The starting design was a 120-residue nanobody set against peptide methionine sulfoxide reductase MsrA, an enzyme that repairs oxidized methionine in proteins.

Target sequence: MKRIILLILSMMFSFSGFAKPSAKKGGPVSTEVSYLAGGCFWGMEDLIRKLPGIIDVKVGYMGGNVNNATYNIVKTGTSGHAETVKVTFDPSKLKYEDLLLFFFKVHDPTTENRQGNDIGTQYRSEIFYTSEEQKETAERVKARVDKSGAWGKPAVTKIEKAGQFWTAEEYHQDYLVKNPGGYTCHFIRPMTF

Starting nanobody: QVQLQESGGGLVQAGGSLRLSCAASGRTFNIFNMAWFRQTPGKEREFVAAIFRVGGRTLYADSVKGRLTISRGNAKNTVSLQMNVLKPDDTAVYYCAAHTLEGGQQRVYWGQGTQVTVSS

Predicted structure:
Amino acid sequence: MKRIILLILSMMFSFSGFAKPSAKKGGPVSTEVSYLAGGCFWGMEDLIRKLPGIIDVKVGYMGGNVNNATYNIVKTGTSGHAETVKVTFDPSKLKYEDLLLFFFKVHDPTTENRQGNDIGTQYRSEIFYTSEEQKETAERVKARVDKSGAWGKPAVTKIEKAGQFWTAEEYHQDYLVKNPGGYTCHFIRPMTF
Amino acid sequence: QVQLQESGGGLVQAGGSLRLSCAASGRTFNIFNMAWFRQTPGKEREFVAAIFRVGGRTLYADSVKGRLTISRGNAKNTVSLQMNVLKPDDTAVYYCAAHTLEGGQQRVYWGQGTQVTVSS
Repeated sequence: MKRIILLILSMMFSFSGFAKPSAKKGGPVSTEVSYLAGGCFWGMEDLIRKLPGIIDVKVGYMGGNVNNATYNIVKTGTSGHAETVKVTFDPSKLKYEDLLLFFFKVHDPTTENRQGNDIGTQYRSEIFYTSEEQKETAERVKARVDKSGAWGKPAVTKIEKAGQFWTAEEYHQDYLVKNPGGYTCHFIRPMTF
Repeated sequence: QVQLQESGGGLVQAGGSLRLSCAASGRTFNIFNMAWFRQTPGKEREFVAAIFRVGGRTLYADSVKGRLTISRGNAKNTVSLQMNVLKPDDTAVYYCAAHTLEGGQQRVYWGQGTQVTVSS
């Protein structure tokens, strides 16, 4: 009797996970957050905001142990933080997998602690996941990119759990919209994975 | 190639209103945002407002929030800037800009500008 009751309670807790009611039935639009580091966040922000299904993009810092991170601290390359974009999107319009495939087209994922002419740990390739589903998808997409051979070398992209996102200073937000022709080393490569 | 033409500039008294328009022609289907910039003599061109193609989101400089409104016109290749409660500090040449993507590269096209003069 006690074992049967425990099994029923476990199954009842398992079935509560099937009730994701908000995304499908006329409720508010669901949102999902992805944290992506692919070099200078000005260029990453500008390209990612162009995808259909993007709600918002903020630039900032993640992955280090320095609290209250600022640009002046992070630009030294000693904070452990990466320049990171916080991507808020509608998963009914843009799949996380497709966001990641785009991420791998717009930056070089094969160089450790650099992106083009930007050298330092703050310019590394990294995916910060917010759930086990994101982790699993990131691992599959990275493996798919490697198998495609499109970059000619394996991706060195780190896949780590998201920590605190430190929003960068306001002048960094929407930088390339405010400063057209400003610095970027990011572009969309004609790659297939 | 994208060609941009501004119109609607002129002289207006402080507290008044103007509506600027910008028409885009040529290859326009890769335009991701349209924006307005302004420039006073001796200063760098400064951002005023943008409207994004995806989602129709808008962005404003802090100095113009609540007074200026960017919108798309009924014709899909136009953008407008409604300028209300104008101040002498809004006196500038106003430029339309189109942010495009050509061969995966970002590119910006500029109009010729239209003068806005706000008298006290």

Residues are numbered sequentially along each chain, without an antibody numbering scheme. All structures and effects described here came from computation, and none was measured in an experiment.

The nanobody sat on a surface of helices and loops, using its framework as well as its three binding loops (CDRs). Framework residues Phe37, Phe47 and Trp110, together with Val108 of CDR3, covered the target's Lys178 and Pro180. Phe32 of CDR1 lay against the target's Lys50, while Phe52 and Leu59 of CDR2 met its Arg49, Val177 and Asp174. In CDR3, Gly104 formed a backbone-to-backbone hydrogen bond with the target's Ile188, Gln105 rested on its Phe187, and Gln106 hydrogen-bonded to its Asp46.

## Step 1: Leu101Phe + Val108Ile

These mutations enlarged two hydrophobic residues in CDR3. Leu101 had only grazed the target's Leu47 and Ile188, whereas Val108 had rested on its Pro180.

The variant ranked far lower than the starting design and was dropped. It could not be placed on the target with confidence, so there were no new contacts to read. Extra bulk may have disturbed the fit of the loop, but either mutation could have been responsible.

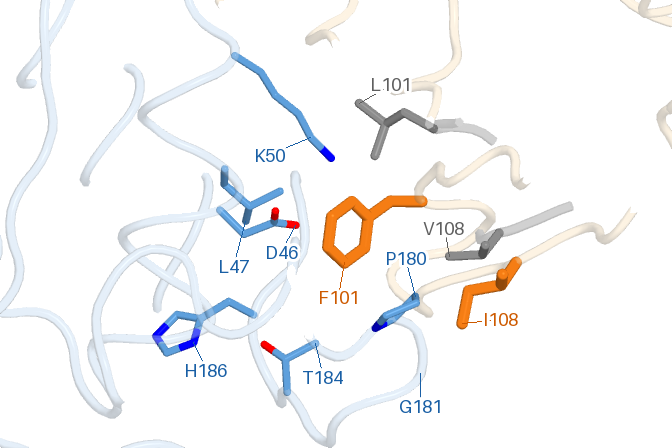
Leu101Phe + Val108Ile near the target's Leu47, Lys50 and Pro180, with old side chains in gray, new ones in orange and target residues in blue. These views use one predicted model apiece and draw its polar contacts as dashes; the text counts only contacts that most of the models share.

## Step 2: Val54Thr + Leu59Phe

In CDR2, Val54 had brushed the target's stretch from Lys50 to Gly53, and Leu59 had leaned on its Asp174. Threonine adds a hydroxyl to a valine-like shape, and phenylalanine brings a rigid ring.

This pair was predicted to bind far worse, and the starting design stayed. Again no reliable pose emerged, leaving it open whether the added polarity, the ring or both were at fault.

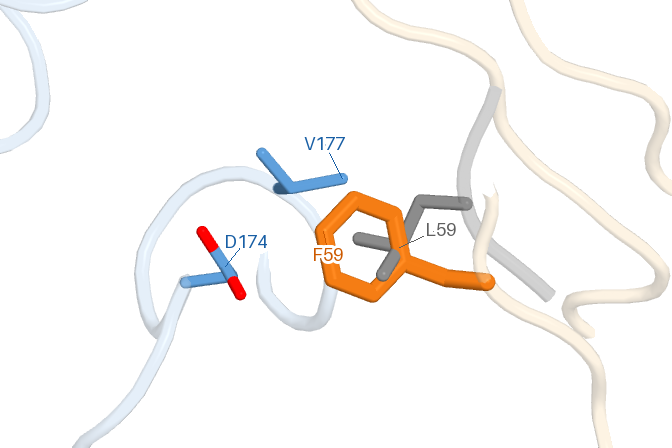
Leu59Phe beside the target's Asp174 and Val177.

## Step 3: Phe52Leu + Gln106Lys

The binder's Phe52 had lain across the target's Arg49 and Val177. Gln106 had hydrogen-bonded to the target's Asp46 and also touched its Leu47.

The combination was computed to be strongly unfavorable and was discarded. A lysine near an aspartate looks sensible on chemical grounds, but with no trustworthy pose and an aromatic ring removed at the same time, the step said little about lysine itself.

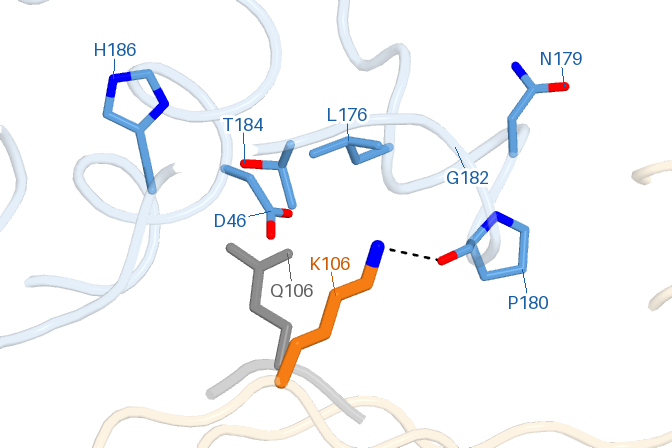
Gln106Lys among the target's Asp46, Leu176 and Pro180.

## Step 4: Gln106Arg

Here the binder's Gln106, the neutral hydrogen-bond partner of the target's Asp46, was changed alone.

The variant was predicted to bind far better and became the best design so far. The pose shifted, and Arg106 formed a salt bridge with Asp46, hydrogen-bonded to the backbone of the target's Leu176 and Pro180, and packed against Leu176. Arginine ends in a flat, positively charged group that donates hydrogen bonds in several directions. That probably let one side chain satisfy an acid on one side and backbone carbonyls on the other.

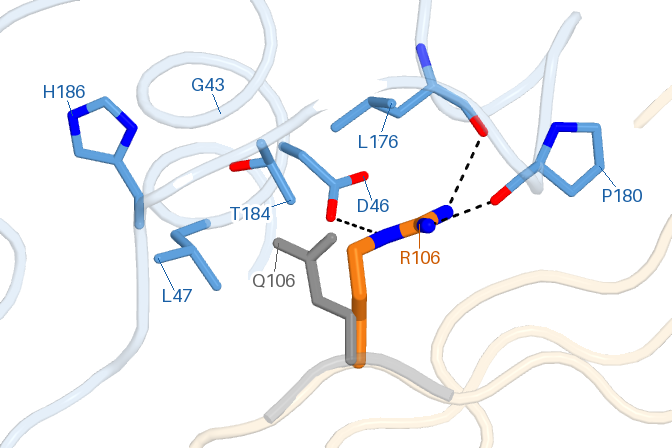
Gln106Arg with the target's Asp46, Leu176, Pro180 and Thr184.

## Step 5: Asn33Asp + Leu101Ile

Asn33 in CDR1 had made only glancing contact with the target's Val177. Leu101, in the pose reached with Arg106, lay against the target's Lys50 and Ile188.

The pair ranked higher, and both mutations were carried forward. With another shift in pose, Asp33 formed salt bridges with the target's Arg49 and Lys50, while Ile101 kept the contact with Lys50 but left Ile188. An acid facing adjacent basic residues is the more obvious explanation, although neither mutation was tested alone.

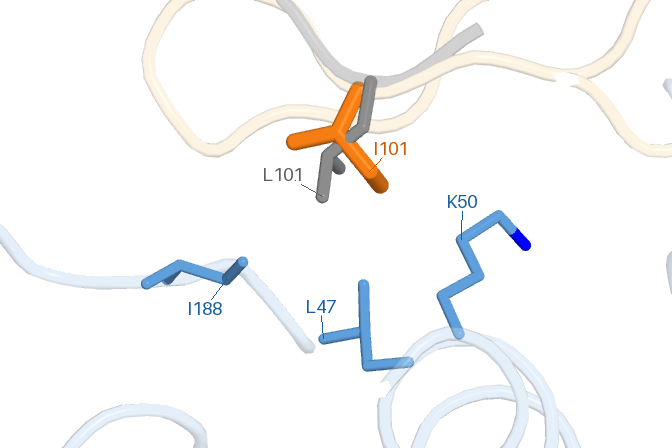
Leu101Ile near the target's Leu47, Lys50 and Ile188.

## Step 6: His99Gln + Thr100Val

At the base of CDR3, His99 had sat against the target's Val177 and Pro180. Its neighbor Thr100 had no lasting contact with the target.

The result was a poorer predicted binder and was set aside. Gln99 hydrogen-bonded to the backbone of Val177 but gave up the packing, and Val100 stayed out of contact. Arg106 also lost touch with the target's Thr184, though the binder's Arg53 and Ile101 gained some packing. A ring may suit the nonpolar patch at Val177 and Pro180 better than a flexible amide, but Val100 could also have altered the loop.

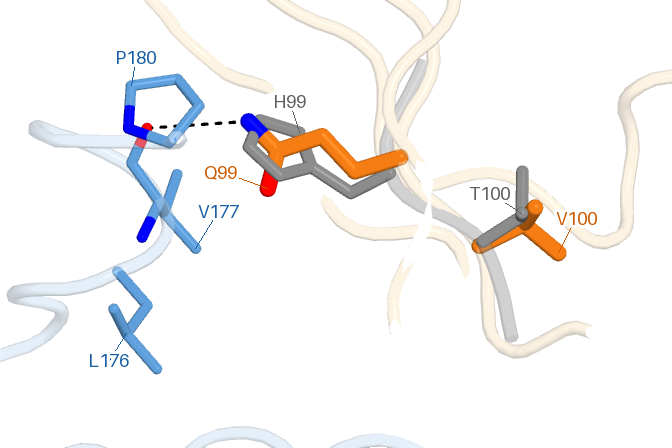
His99Gln + Thr100Val with the target's Leu176, Val177 and Pro180.

## Step 7: Asn30Ser

This mutation shortened a polar residue in CDR1, Asn30, that had no stable partner on the target.

The ranking was essentially unchanged, and Asn30 was retained. Ser30 found no partner either, as might be expected for a mild substitution away from the interface.

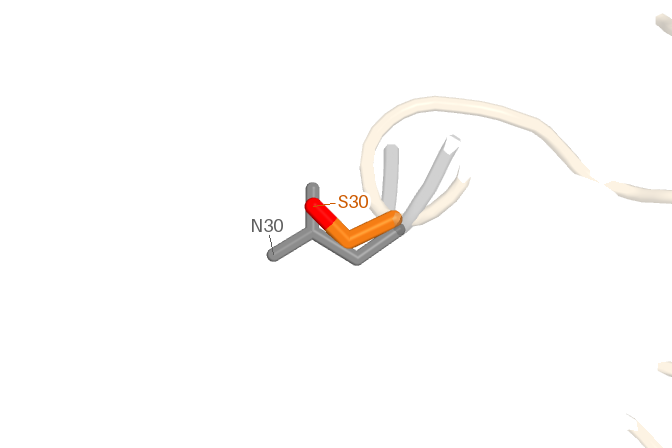
Asn30Ser, with no target residue close enough to be drawn.

## Step 8: Phe52Thr + Arg57Lys

In the best design so far, Phe52 covered the target's Arg49, Asp174 and Val177. The binder's Arg57 formed a salt bridge with Asp174, while also lying near the like-charged Arg49.

The variant was inferior by the score and was not kept. Thr52 hardly reached Arg49. Lys57 preserved the salt bridge but came close to another positive charge, the target's Lys58. Farther away, Arg106 lost its hold on the backbone of the target's Leu176 and on Thr184. Removing the ring was a plausible cause, though the lysine may have contributed.

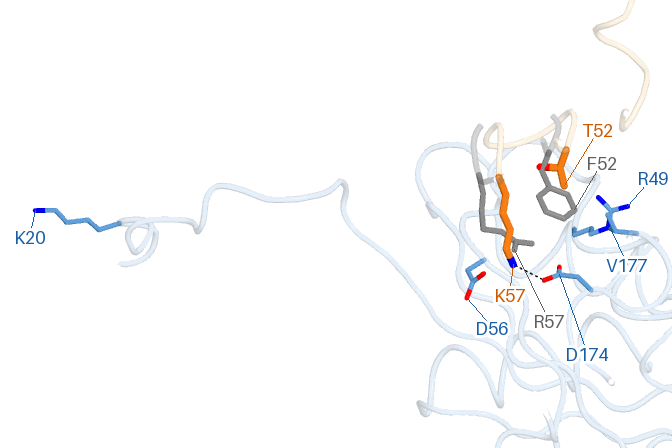
Phe52Thr + Arg57Lys facing the target's Arg49, Asp56, Asp174 and Val177.

## Step 9: Phe52Gln

The binder's Phe52 alone was replaced, putting a polar amide where the ring had spanned the target's Arg49, Asp174 and Val177.

This change was computed to be unfavorable, so phenylalanine stayed. Gln52 touched only Arg49. The salt bridges from the binder's Asp33 to Arg49 and from its Arg57 to Asp174 disappeared, as did the hydrogen bond from Arg106 to the target's Leu176. The ring therefore seemed to help position the surrounding polar contacts, besides providing packing of its own.

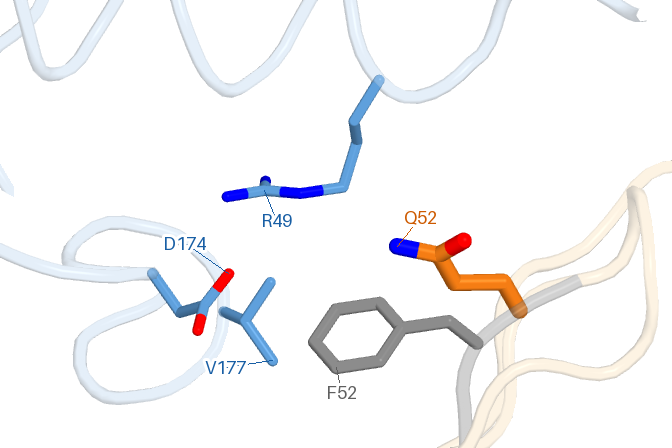
Phe52Gln beside the target's Arg49, Asp174 and Val177.

## Step 10: Phe52Trp

Tryptophan offered a larger aromatic surface in place of Phe52, over the same patch of the target.

It ranked lower and was rejected. Trp52 still lay on the target's Arg49 and Val177, but no longer on Asp174. The binder's Leu59 came off the target's Lys178, while its Phe47 picked up Val177. These modest changes did not fully explain the loss, but they suggested that size and shape mattered here as well as aromatic character.

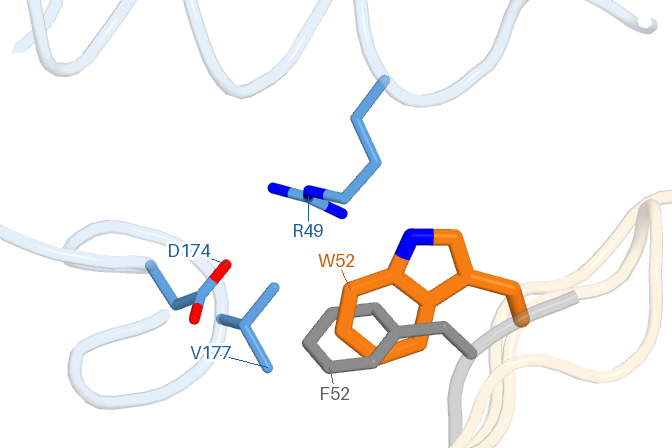
Phe52Trp with the target's Arg49, Asp174 and Val177.

## Step 11: Arg106Ile

A branched hydrocarbon replaced the binder's Arg106, which had linked the target's Asp46 to the backbone of Leu176 and Pro180 and had touched Thr184.

Predicted binding became far worse, and Arg106 remained. Ile106 rested on the target's Asp46 and Leu47 without any polar bond. The binder's His99 left Pro180 and hydrogen-bonded to Asp46 and Lys50, which evidently did not compensate. Setting a nonpolar group against a carboxylate, while abandoning the backbone bonds, was probably costly.

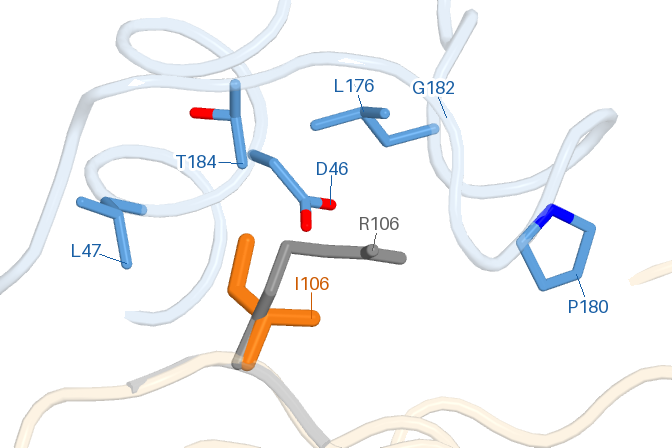
Arg106Ile among the target's Asp46, Leu47, Leu176 and Pro180.

## Step 12: Arg106Ser

The same arginine, with its salt bridge and backbone hydrogen bonds, was exchanged for a small polar residue.

Serine gave a poorer predicted binder and was not adopted. Ser106 hydrogen-bonded to the target's Asp46 but did not reach Leu176 or Pro180, and a new salt bridge from the binder's Arg57 to the target's Asp56 did not make up the difference. Keeping a polar partner for Asp46 may explain why the loss was smaller than with isoleucine.

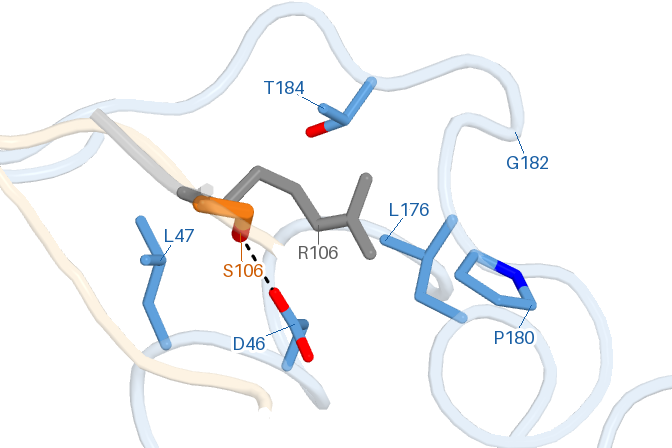
Arg106Ser near the target's Asp46, Leu176 and Pro180.

## Step 13: His99Phe + Arg106Gln

The binder's His99, lying on the target's Val177 and Pro180, became a more hydrophobic ring. Arg106, the salt-bridge partner of the target's Asp46, reverted to the original glutamine.

The pair ranked about level with the best design so far, which stayed in place. Phe99 kept the packing and added a hydrogen bond from its backbone to the target's Lys50. Gln106 had no bond to Asp46, but it hydrogen-bonded to the backbone of the target's Leu176 and Gly181 and touched Pro180. From this step alone, the mutations could each have been neutral or could have canceled out.

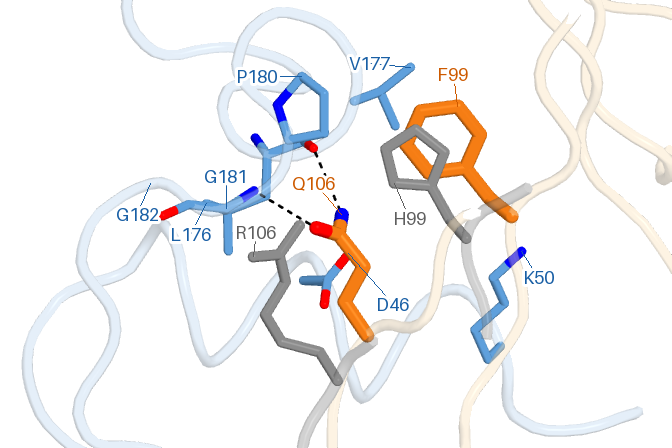
His99Phe + Arg106Gln with the target's Asp46, Lys50, Leu176, Val177 and Pro180.

## Step 14: Arg106Gln

The reversion was now made with His99 left in place, again removing the charged group that joined the target's Asp46 to the backbone of Leu176 and Pro180.

This variant was predicted to bind worse and was dropped. Gln106 hydrogen-bonded only to Asp46, much as serine had. The comparison with the previous step suggested that Phe99 had offset the loss of arginine, although Phe99 was never tried alongside Arg106.

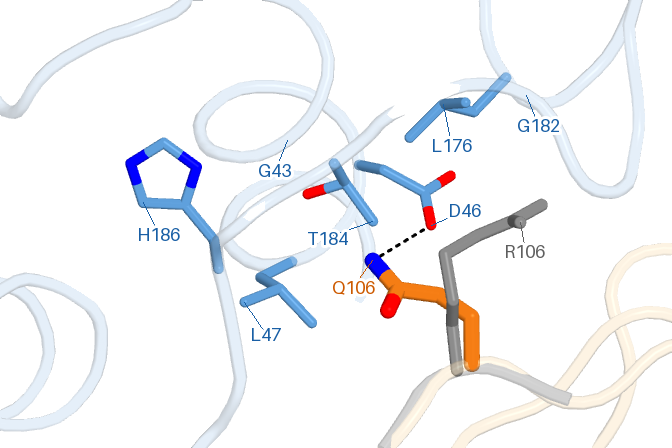
Arg106Gln beside the target's Asp46, Leu47, Leu176 and Thr184.

## Step 15: Arg57Gly

This mutation removed the side chain of Arg57 in CDR2, which had been paired with the target's Asp174 and close to its Arg49.

The design ranked lower, so Arg57 was kept. Gly57 made no persistent contact. Asp33 lost its salt bridge to Arg49, and Arg106 let go of the target's Leu176 backbone and Thr184. The pairing with Asp174 was apparently worth more than any relief from repulsion, and glycine may also have loosened the loop.

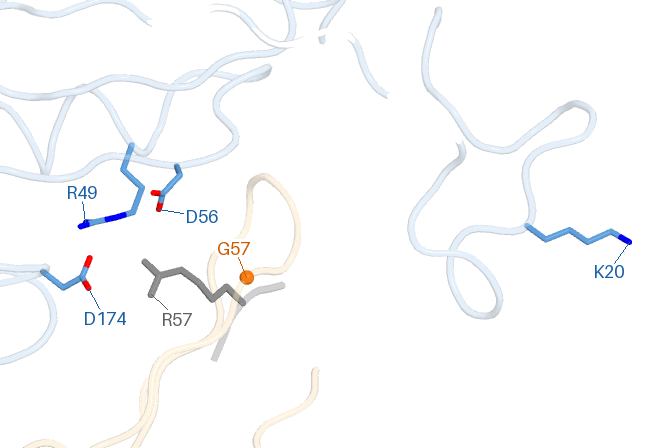
Arg57Gly near the target's Arg49, Asp56 and Asp174.

## Step 16: Phe29Asp

An acid replaced Phe29, a hydrophobic residue in CDR1 that had no consistent contact with the target.

The variant was superior by the score and became the best design so far. Asp29 made no consistent contact either, but the pose shifted and the binder's His99 moved off the target's Pro180. The contacts did not explain the gain, which may have come indirectly through the shape of CDR1.

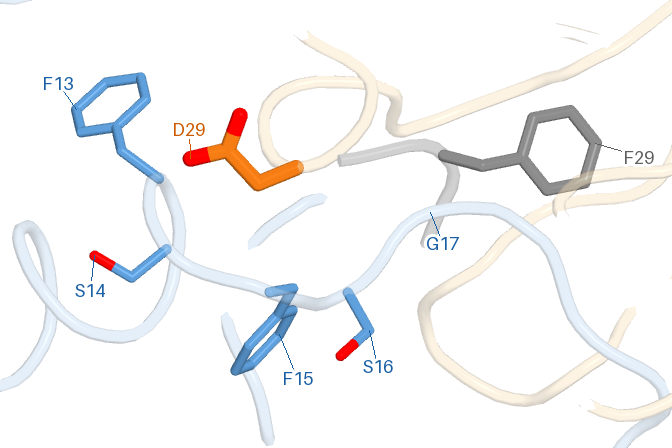
Phe29Asp, with the previous binder laid onto the new pose and the target's Phe13 to Gly17 drawn.

## Step 17: Phe52His + Arg106Asp

In the new pose, the binder's Phe52 lay on the target's Arg49 and Val177, and Arg106 still linked Asp46 to the backbone of Leu176 and Pro180. The mutations made the ring smaller and more polar and reversed the charge at position 106.

Together they were computed to be highly unfavorable and were discarded. The pose moved, His52 touched only Arg49, and the binder's Val54 came away from the target's Lys50 and Leu51. Asp106 sat near the like-charged Asp46 with none of arginine's bonds. Repulsion probably contributed, but its share could not be separated from that of His52.

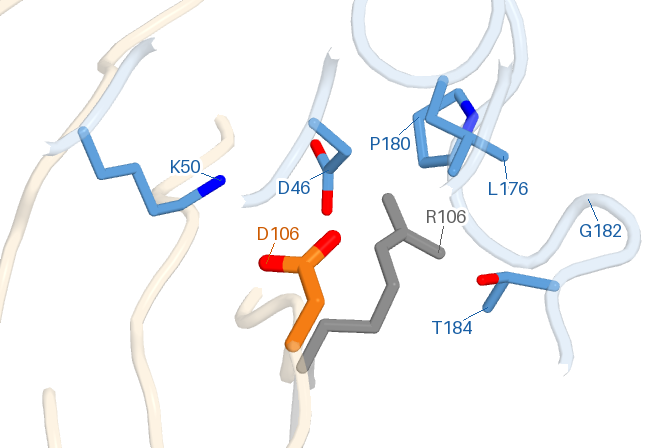
Arg106Asp facing the target's Asp46, Lys50, Leu176 and Pro180.

## Step 18: Asp29Tyr

The binder's Asp29, which had no regular partner on the target, was changed to a polar aromatic residue.

The score hardly moved, and Asp29 stayed. Tyr29 likewise made no lasting contact. Since tyrosine did about as well as aspartate, the earlier gain at this position was unlikely to depend on negative charge.

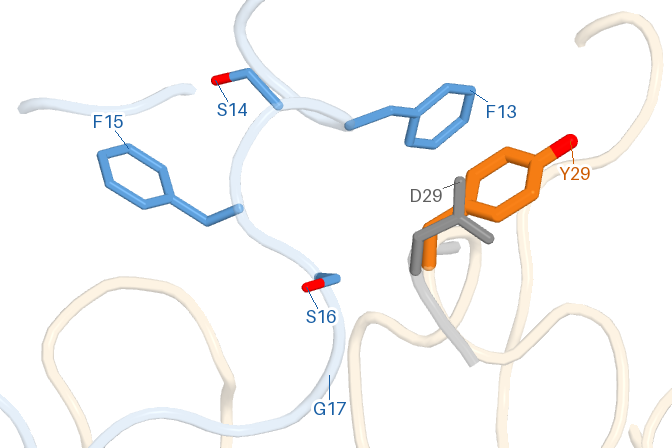
Asp29Tyr with the target's Phe13 to Gly17.

## The final design

The best design overall came from step 16 and carried Phe29Asp + Asn33Asp + Leu101Ile + Gln106Arg. It ranked far higher than the starting design, and its interface was predicted with confidence.

Final nanobody: QVQLQESGGGLVQAGGSLRLSCAASGRTDNIFDMAWFRQTPGKEREFVAAIFRVGGRTLYADSVKGRLTISRGNAKNTVSLQMNVLKPDDTAVYYCAAHTIEGGQRRVYWGQGTQVTVSS

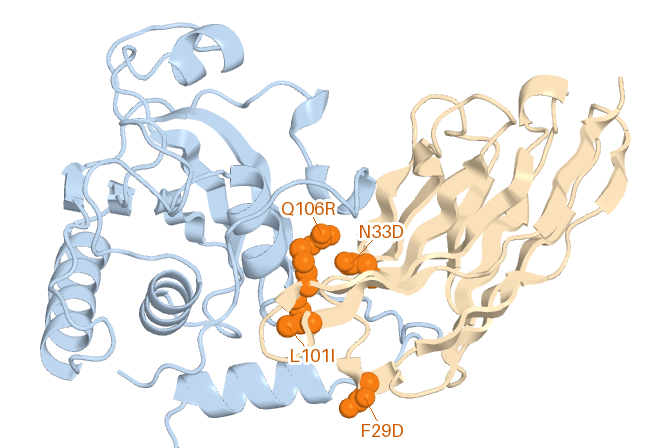
The whole final complex, with the target in pale blue, the binder in pale orange and the side chains that differ from the start as orange spheres.

## What this target wants from a binder

Most clearly, the predictions favored arginine at binder position 106, where it could pair with the target's Asp46 and also reach the backbone of Leu176 and Pro180. They favored Phe52 over the target's Arg49 and Val177, and Arg57 opposite its Asp174. An acid at binder position 33, facing the target's Arg49 and Lys50, also appeared suitable, although it arrived together with Ile101 and ended up near the like-charged Asp46.

These residues worked amid contacts retained from the start. The binder's Phe37, Phe47, Val108 and Trp110 covered the target's Lys178 and Pro180, Phe32 lay on its Lys50, and Gly104 and Gln105 held its Ile188 and Phe187. None was varied alone, so their individual worth remained unknown. Binder positions 29 and 30 allowed some variation, with aspartate or tyrosine preferred to phenylalanine at 29.

The predictions argued against a nonpolar side chain at binder position 106 and, less strongly, a neutral polar one on its own. They also disfavored a polar or larger replacement for Phe52, and removal of the Arg57 side chain. An acid at 106 and added bulk at 59, 101 or 108 deserve caution, though each was seen only in a paired mutation.